The site on this actinomycete transcriptional repressor poses a mixed chemical problem. Small, nonpolar side chains on neighbouring helices lie beside an aromatic ring, a positively charged arginine and glycine-rich loops with exposed backbone. A binder has to cover the greasy parts while finding partners for any polar groups it buries.

The target sequence: MTAHTRLALRLTPQRRAVLEALRASHDHPTAAELLSRVQQRSPGVGPATVYRTLGLLVRSGLAIEVNIGDGGGARYDGNTGPHDHLVCTRCRRVVDIVQPRPDLSGVAGTGFAVTGYDLLVYGICPDCQERWGTADAEETYPC

The starting design, a 64-residue minibinder: QPFFRFQSWEELRRFARRAIREDGWSLEQVAEAFARAADDPEDAEFYRRAPSGGNPFFEELLAD

The predicted pose of the binder on its target:
Amino acid sequence: MTAHTRLALRLTPQRRAVLEALRASHDHPTAAELLSRVQQRSPGVGPATVYRTLGLLVRSGLAIEVNIGDGGGARYDGNTGPHDHLVCTRCRRVVDIVQPRPDLSGVAGTGFAVTGYDLLVYGICPDCQERWGTADAEETYPC
Amino acid sequence: QPFFRFQSWEELRRFARRAIREDGWSLEQVAEAFARAADDPEDAEFYRRAPSGGNPFFEELLAD
């Protein structure tokens, strides 16, 4: 029931090119954005190969699919260590953050057996602050 | 020799949007065109299977 077989991933040269481009990309690209980066070094790599490889990387635990709910499609993170994500509400940039595990002690009274969490922190990135400030908070985090 | 007719995301997107919206093509017809342009058999198979679901390729390609 709980046995999900990770797909054993054979790293062909094209698959390695996708993985290396993803690991070099700290802005959590979409598949389309990653494709152009892969093609800069490996012009023969096409869109289907990027999509197939991203799927294999996620299933193999070598990448994380991040959905920020903006309608722009899935984003991908080649950093699979423990971390959370910051989302800029102005430009939709996604940044990794490493922080202490949040205090989940409030869950204890619910009787839930905790199996994990996802944390997205919303704010305004330094570039957007510099350009527009923080005064316009219409897209603030709902309570 | 010509390599790939559909190498960039924008080329795929433009073709698919025109074929579907202007020429009345189905997703399967677009997928077959992409598959025939692919030189890698695994890529061709990916395109042919994409309309039946299981991955977001066409949803993302055709998104506004």

All structures and outcomes here are computed rather than measured, and real binding may differ. The starting design is the current lead until a variant displaces it.

## Round 1: a loop glycine

The edit is Gly54→Lys, at a binder loop position with no lasting target contact. It leaves the predicted hold on the target about as it was, and the lead stands. The lysine finds no partner either, which probably explains the indifference.

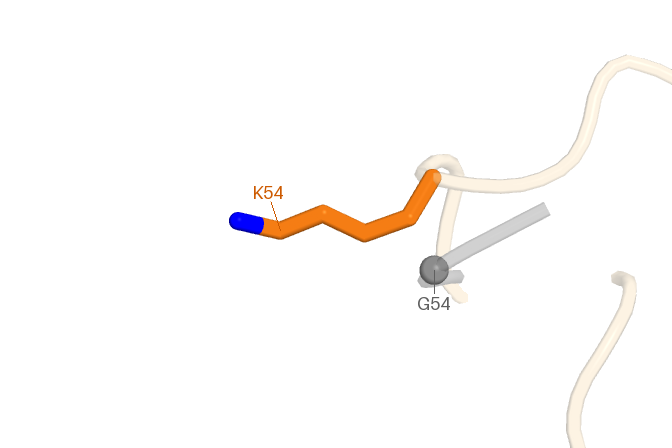
Gly54→Lys, with the old side chain gray and the new one orange; target residues, blue in these close-ups, are too distant to be drawn. Dashes in these pictures mark polar contacts in a single prediction; the text follows the consensus of the predictions, so the two can differ.

## Round 2: aromatics and an aspartate

This round combines Trp9→Tyr, Asp43→Leu and Phe46→Tyr. In the binder's first helix, Trp9 rests on target Ala32 and Tyr51. In its third, Asp43 lies against target Ala48 and Thr49, hydrogen-bonds to Thr49 and forms a salt bridge with Arg52, while Phe46 covers target Ala48, Tyr51 and Arg52.

The variant is predicted to bind far worse and is dropped. It has no reliable placement, so no new contacts can be read. Leucine cannot supply the aspartate's polar bonds, but either aromatic swap could also contribute.

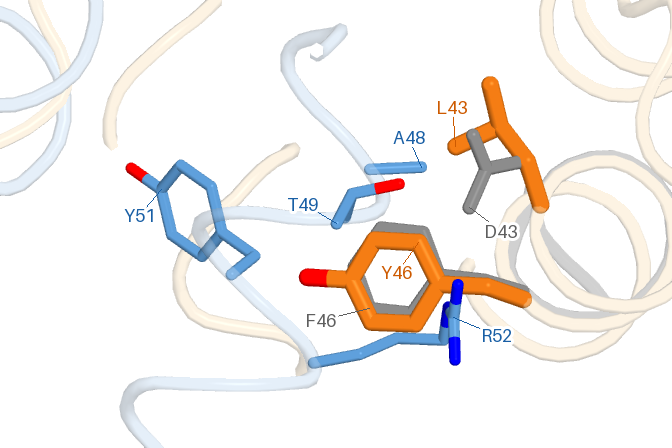
Asp43→Leu and Phe46→Tyr, overlaid on the lead's pose, with target Ala48, Thr49, Tyr51 and Arg52.

## Round 3: a loop and the fourth helix

The edits are Asp40→Tyr, Phe57→Gly and Glu60→Ile. The binder's loop residue Asp40 pairs with target Arg52. In its fourth helix, Phe57 leans on target Tyr51, and Glu60 hydrogen-bonds to that tyrosine and to the backbone of target Ala74 while touching Gly73.

With these introduced, the modelled complex is much weaker, and the lead stays. No dependable arrangement emerges, plausibly because charge pairing, ring packing and hydrogen bonding all go at once.

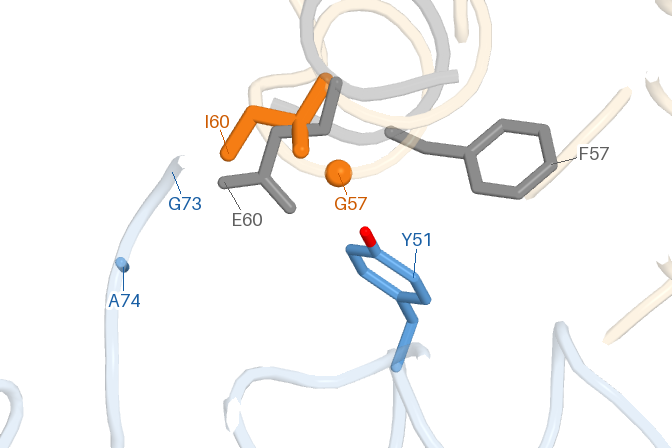
Glu60→Ile and Phe57→Gly, overlaid on the lead's pose, with target Tyr51, Gly73 and Ala74.

## Round 4: the binder's rings

Here we have Phe46→Leu, Tyr47→Phe and Phe57→Lys. Both binder phenylalanines contact target Tyr51, and binder Tyr47 sits against target Ala48 and hydrogen-bonds to its backbone.

This complex is expected to be far looser than the current lead's, and the edits are discarded. Its geometry is uncertain. Losing the rings around target Tyr51 may be the cause, as may losing the hydroxyl of binder Tyr47.

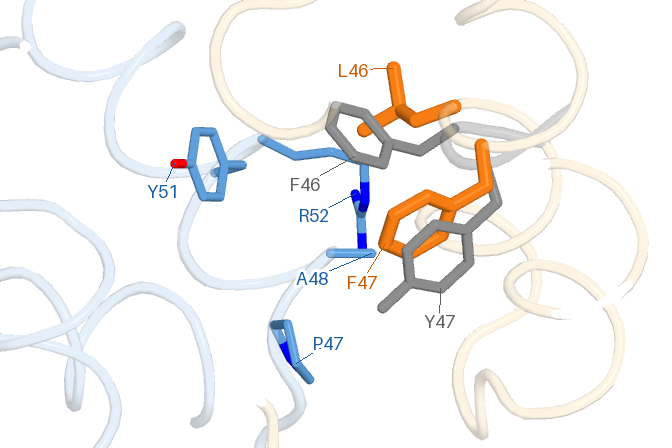
Phe46→Leu and Tyr47→Phe, overlaid on the lead's pose, with target Pro47, Ala48, Tyr51 and Arg52.

## Round 5: the N-terminal loop and a proline

The edits are Gln7→Asn, Ser8→Thr and Pro51→Ala. Binder Gln7 makes a backbone hydrogen bond with target Gln39; binder Ser8, beside it, and Pro51, in the third helix, make no regular contact.

The combination improves predicted binding and becomes the current lead. Binder Asn7 keeps the bond, Thr8 grazes target Leu35 and Gln39, and Ala51 stays clear, while binder Glu60 now also rests against target Tyr51. A better-seated loop or a more regular helix could be responsible, but no edit is isolated.

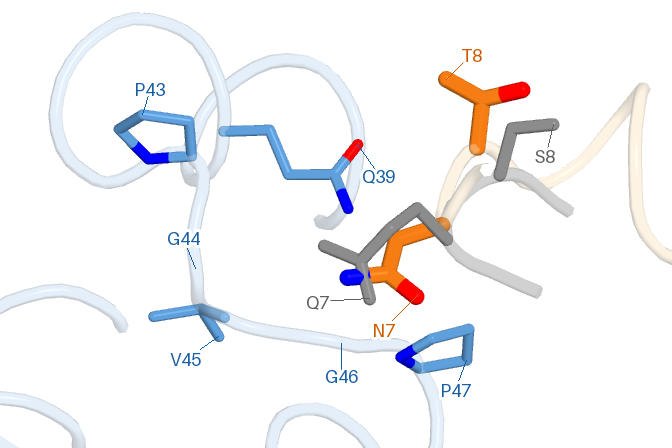
Gln7→Asn and Ser8→Thr, with target Gln39 and Pro43 through Pro47.

## Round 6: outlying charges

Glu11→Ser, Asp39→Glu and Arg49→Glu change binder residues in the first helix, a loop and the third helix, none in steady touch with the target. They leave the computed hold essentially unchanged and are not kept. The replacements stay out of contact too, and binder Glu60 slips off target Gly73 at no evident cost.

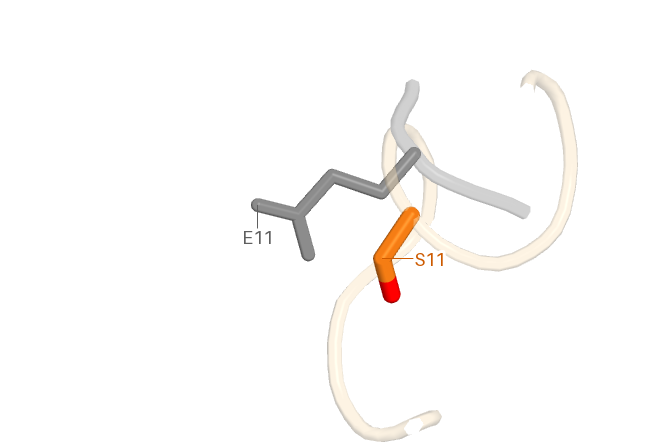
Glu11→Ser, with no target residue near enough to draw.

## Round 7: polar contacts

This round brings Asn7→Val, Asp43→Glu and Glu60→Lys. Binder Asn7 bonds to target Gln39, Asp43 to target Thr49 and Arg52, and Glu60 to target Tyr51.

The variant should bind far worse, by the prediction, and is set aside. It cannot be placed with confidence. The charge reversal is chemically the most drastic change, though the lost amide or the longer acid could also matter.

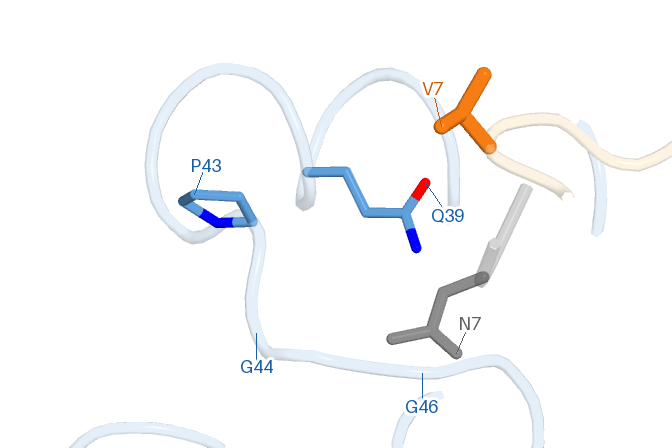
Asn7→Val, overlaid on the lead's pose, with target Gln39, Pro43, Gly44 and Gly46.

## Round 8: position 6

Phe6→Ile alters a binder loop residue that has no persistent target contact. When it is introduced, the modelled complex is tighter, and the variant becomes the current lead. Ile6 does not engage the target either, but binder Trp9 gains target Leu35, while Glu60 loses target Gly73. The effect looks indirect, perhaps a change in how the first helix settles.

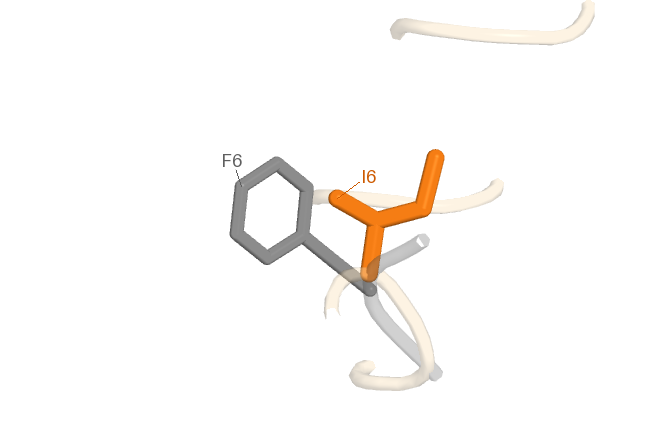
Phe6→Ile, with no target residue close enough to appear.

## Round 9: nonpolar side chains

The edits are Trp9→Met, Leu12→Met and Phe57→Ile. Binder Trp9 covers target Ala32 and Leu35, Leu12 meets target Pro47, and Phe57 spans target Pro47 and Tyr51.

The resulting complex is predicted to be much less tight than the current lead's, which we keep. No convincing binding mode appears. Since every replacement is hydrophobic, shape probably matters as well as greasiness.

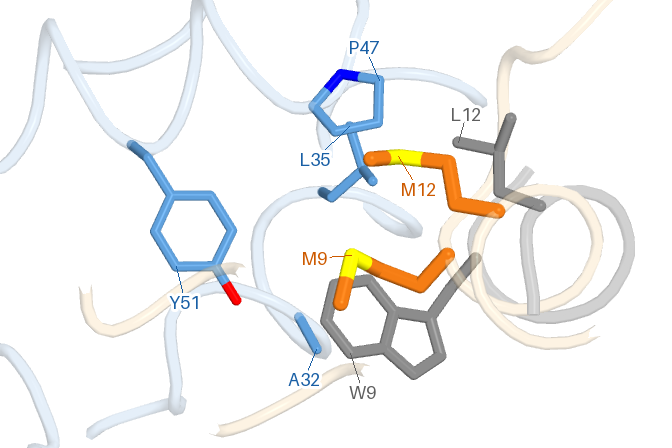
Trp9→Met and Leu12→Met, with target Ala32, Leu35, Pro47 and Tyr51.

## Round 10: around target Tyr51

Next come Phe46→Leu, Pro56→Ile and Phe57→Tyr. Both binder phenylalanines press on target Tyr51, which the binder's loop residue Pro56 only brushes.

The set severely impairs predicted binding and is not carried forward. The binder's position is unresolved. Phe46→Leu recurs from round 4, which makes it a suspect, although the added hydroxyl or a loosened loop could equally be at fault.

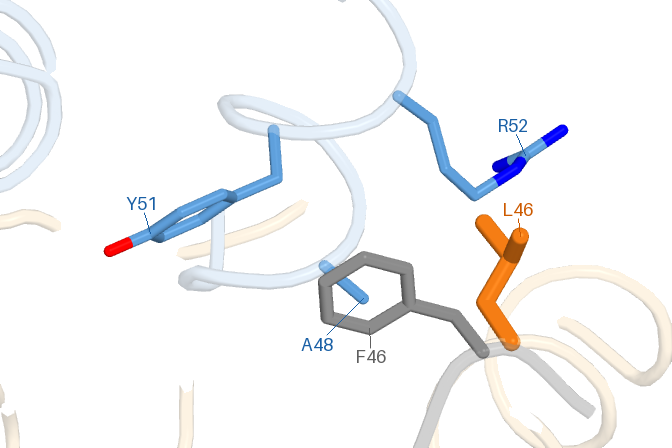
Phe46→Leu, overlaid on the lead's pose, with target Ala48, Tyr51 and Arg52.

## Round 11: lysine at position 60

Glu60→Lys now comes alone, replacing the binder acid that lies along target Tyr51 and hydrogen-bonds to it. The expected hold is far looser, so the lead stands. With no trustworthy complex to inspect, I infer that the tyrosine hydroxyl needs an acceptor, which lysine cannot provide. This edit could by itself account for round 7.

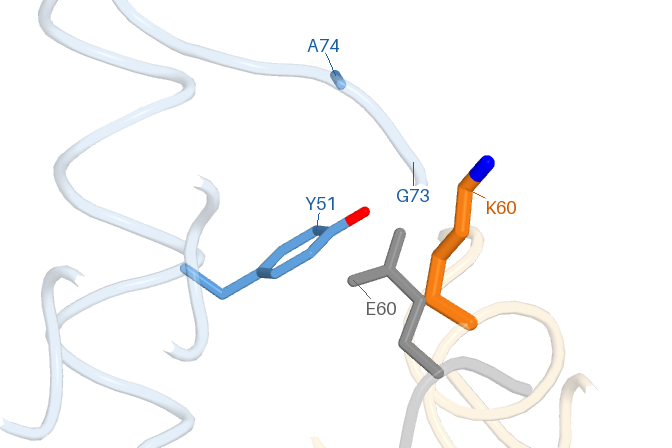
Glu60→Lys, with target Tyr51, Gly73 and Ala74.

## Round 12: a set of acids

The edits are Asp40→Ser, Glu42→Pro and Glu60→Arg. Binder Asp40 and Glu42 form salt bridges with target Arg52, and Glu60 bonds to target Tyr51.

The variant is modelled to bind far worse and is dropped. It settles into no clear orientation. Arginine presumably shares lysine's problem, though removing acids near target Arg52 and putting proline into the third helix may add to it.

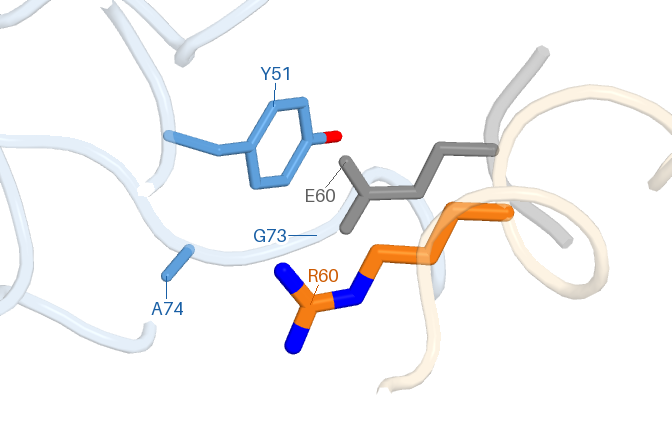
Glu60→Arg, with target Tyr51, Gly73 and Ala74.

## Round 13: the tryptophan

Trp9→Thr replaces the binder's indole over target Ala32 and Leu35. With it, the computed complex is much weaker, and we keep the tryptophan. The variant has no well-defined docking position. A broad ring probably fills this patch in a way threonine cannot, consistent with the losses in the tyrosine and methionine variants.

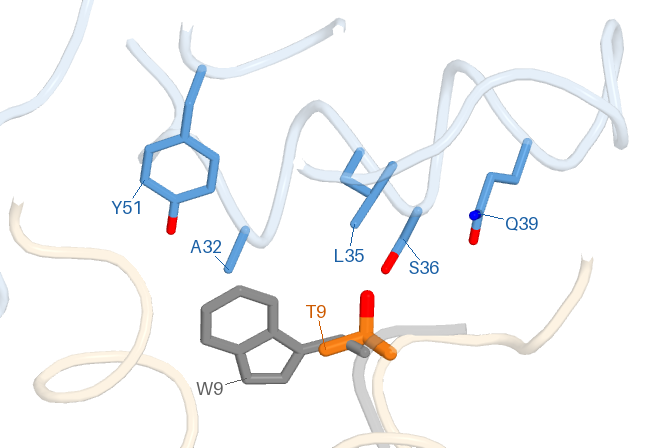
Trp9→Thr, with target Ala32, Leu35, Ser36, Gln39 and Tyr51.

## Round 14: asparagine at position 60

Glu60→Asn puts a shorter, neutral amide in place of the binder's link to target Tyr51. The complex is predicted to hold far less tightly than the current lead's, and Glu60 stays. Again the placement is unreliable. Asparagine can accept a hydrogen bond, so the position seems to need glutamate's reach, its charge, or both.

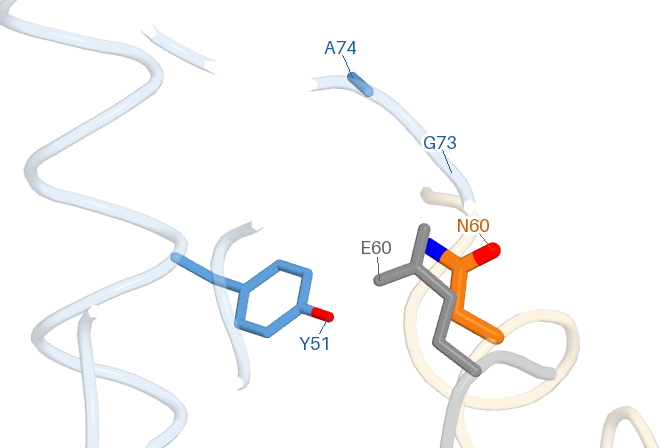
Glu60→Asn, with target Tyr51, Gly73 and Ala74.

## Round 15: position 43

Asp43→Thr changes the binder residue that touches target Ala48, hydrogen-bonds to Thr49 and pairs with Arg52. It impairs predicted binding and is not kept.

Thr43 retains only the contact with target Ala48. Binder Tyr47 lets go of that alanine and Glu42 no longer lies against target Arg52, while binder Phe46 gains target Pro47 and Pro56 gains target Tyr51. The carboxylate apparently keeps the third helix in register, which would also fit the loss seen with leucine.

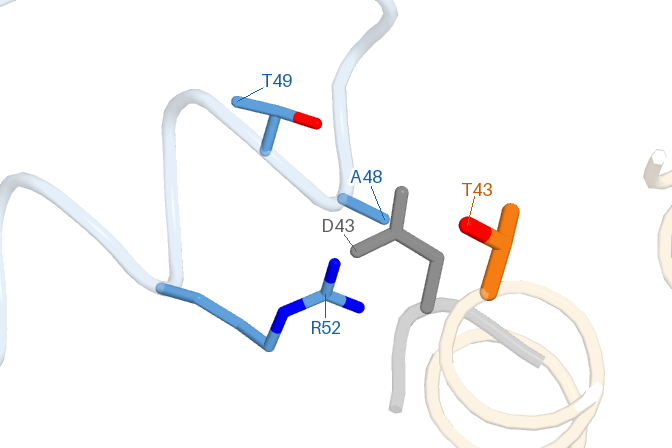
Asp43→Thr, with target Ala48, Thr49 and Arg52.

## Round 16: the interface edges

The edits are Asn7→Glu, Glu42→Leu and Asp64→Gln. In the current lead, binder Asn7 bonds to target Gln39 and the backbone of Pro43, Glu42 lies against target Arg52 in a salt bridge, and the terminal Asp64 is free.

They leave the modelled hold looser, and the lead remains. Binder Glu7 keeps target Gln39 but loses Pro43, Leu42 touches target Arg52 without charge pairing, and Gln64 stays free. Either lost interaction could explain the decline.

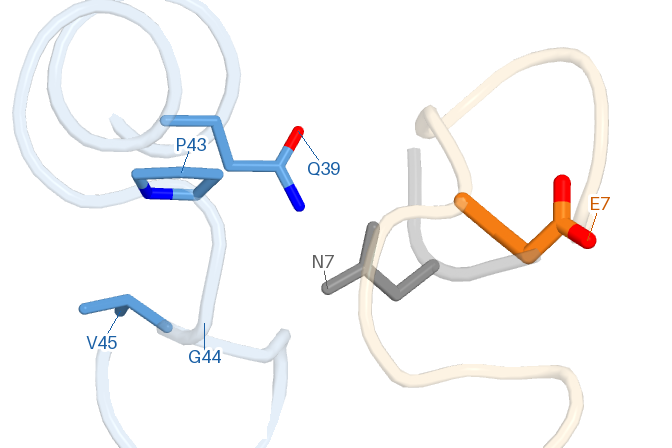
Asn7→Glu, with target Gln39, Pro43, Gly44 and Val45.

## Round 17: positions 4, 36 and 42

This round combines Phe4→Gln, Arg36→Ala and Glu42→Asp. Binder Phe4, in a loop, and Arg36, in the second helix, have no stable target contact; Glu42 pairs with target Arg52.

The variant is predicted to bind better and becomes the current lead. Binder Asp42 preserves both packing and salt bridge, Gln4 and Ala36 stay clear, and Asn7 gains a hydrogen bond to the backbone of target Val45. The shorter acid may fit more snugly, but credit belongs to the set.

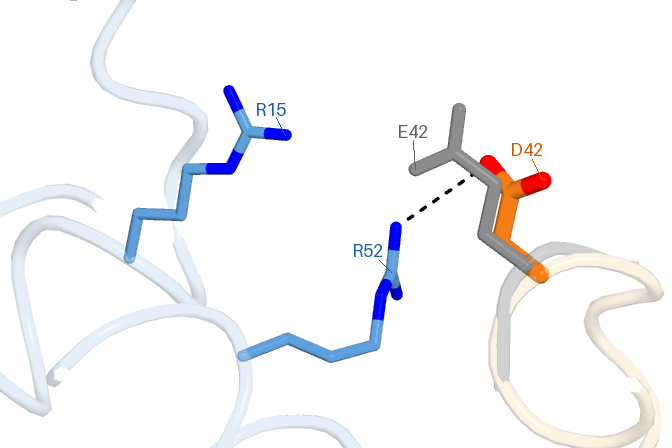
Glu42→Asp, with target Arg15 and Arg52.

## Round 18: positions 11, 34 and 42

The edits are Glu11→Ser, Phe34→Trp and Asp42→Glu. Binder Glu11 and the second helix's Phe34 lie off the interface, while Asp42 engages target Arg52.

With these in place, the predicted complex is far weaker, and they are discarded. Binder Ser11 and Trp34 make no steady contact, Glu42 pairs with target Arg15 and Arg52, and Asn7 loses target Val45. These contacts hardly explain so large a drop. Ser11 and Glu42 were tolerated earlier, so I suspect Trp34 disturbs the binder's fold.

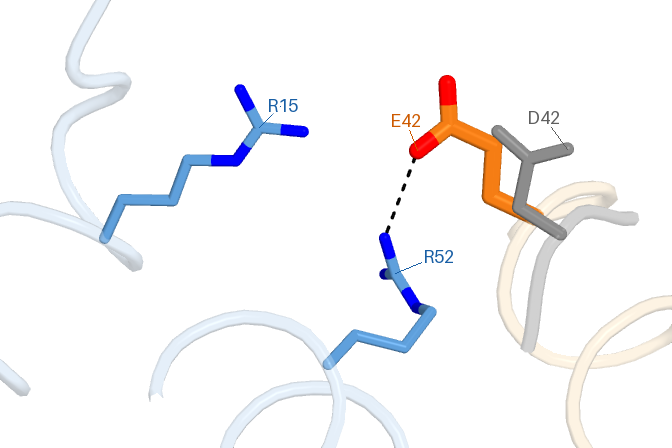
Asp42→Glu, with target Arg15 and Arg52.

## What this target wants

The best design is the round 17 variant, predicted to bind far better than the start through a confidently modelled interface. It carries Phe4→Gln, Phe6→Ile, Gln7→Asn, Ser8→Thr, Arg36→Ala, Glu42→Asp and Pro51→Ala.

Its sequence: QPFQRINTWEELRRFARRAIREDGWSLEQVAEAFAAAADDPDDAEFYRRAASGGNPFFEELLAD

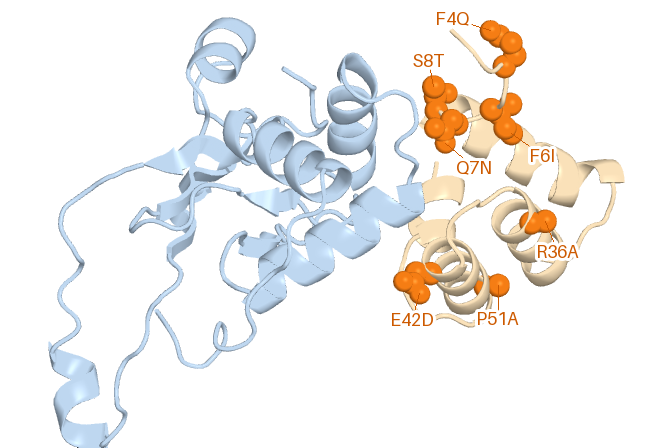
The final complex, with the target pale blue, the binder pale orange and side chains that differ from the start as orange spheres.

The predictions favor a broad ring at binder position 9, tryptophan over target Ala32, Leu35 and Tyr51. They favor glutamate at 60, bonded to target Tyr51, and aspartate at 43, serving target Thr49 and Arg52. Single edits support each of these.

Evidence from grouped edits also favors keeping the binder's Phe46 and Phe57 around target Tyr51, Leu12 on target Pro47 and Tyr47 at the backbone of target Ala48. It suggests a short acid at binder position 42 for target Arg52, and asparagine at 7 for the backbone of target Pro43 and Val45.

By these predictions, avoid shrinking the binder's aromatic side chains, removing the acids that face target Arg52, putting a basic or shorter residue at 60, and possibly adding bulk at 34. The modelled gains come from keeping the central contacts intact while adjusting their edges and the residues behind them.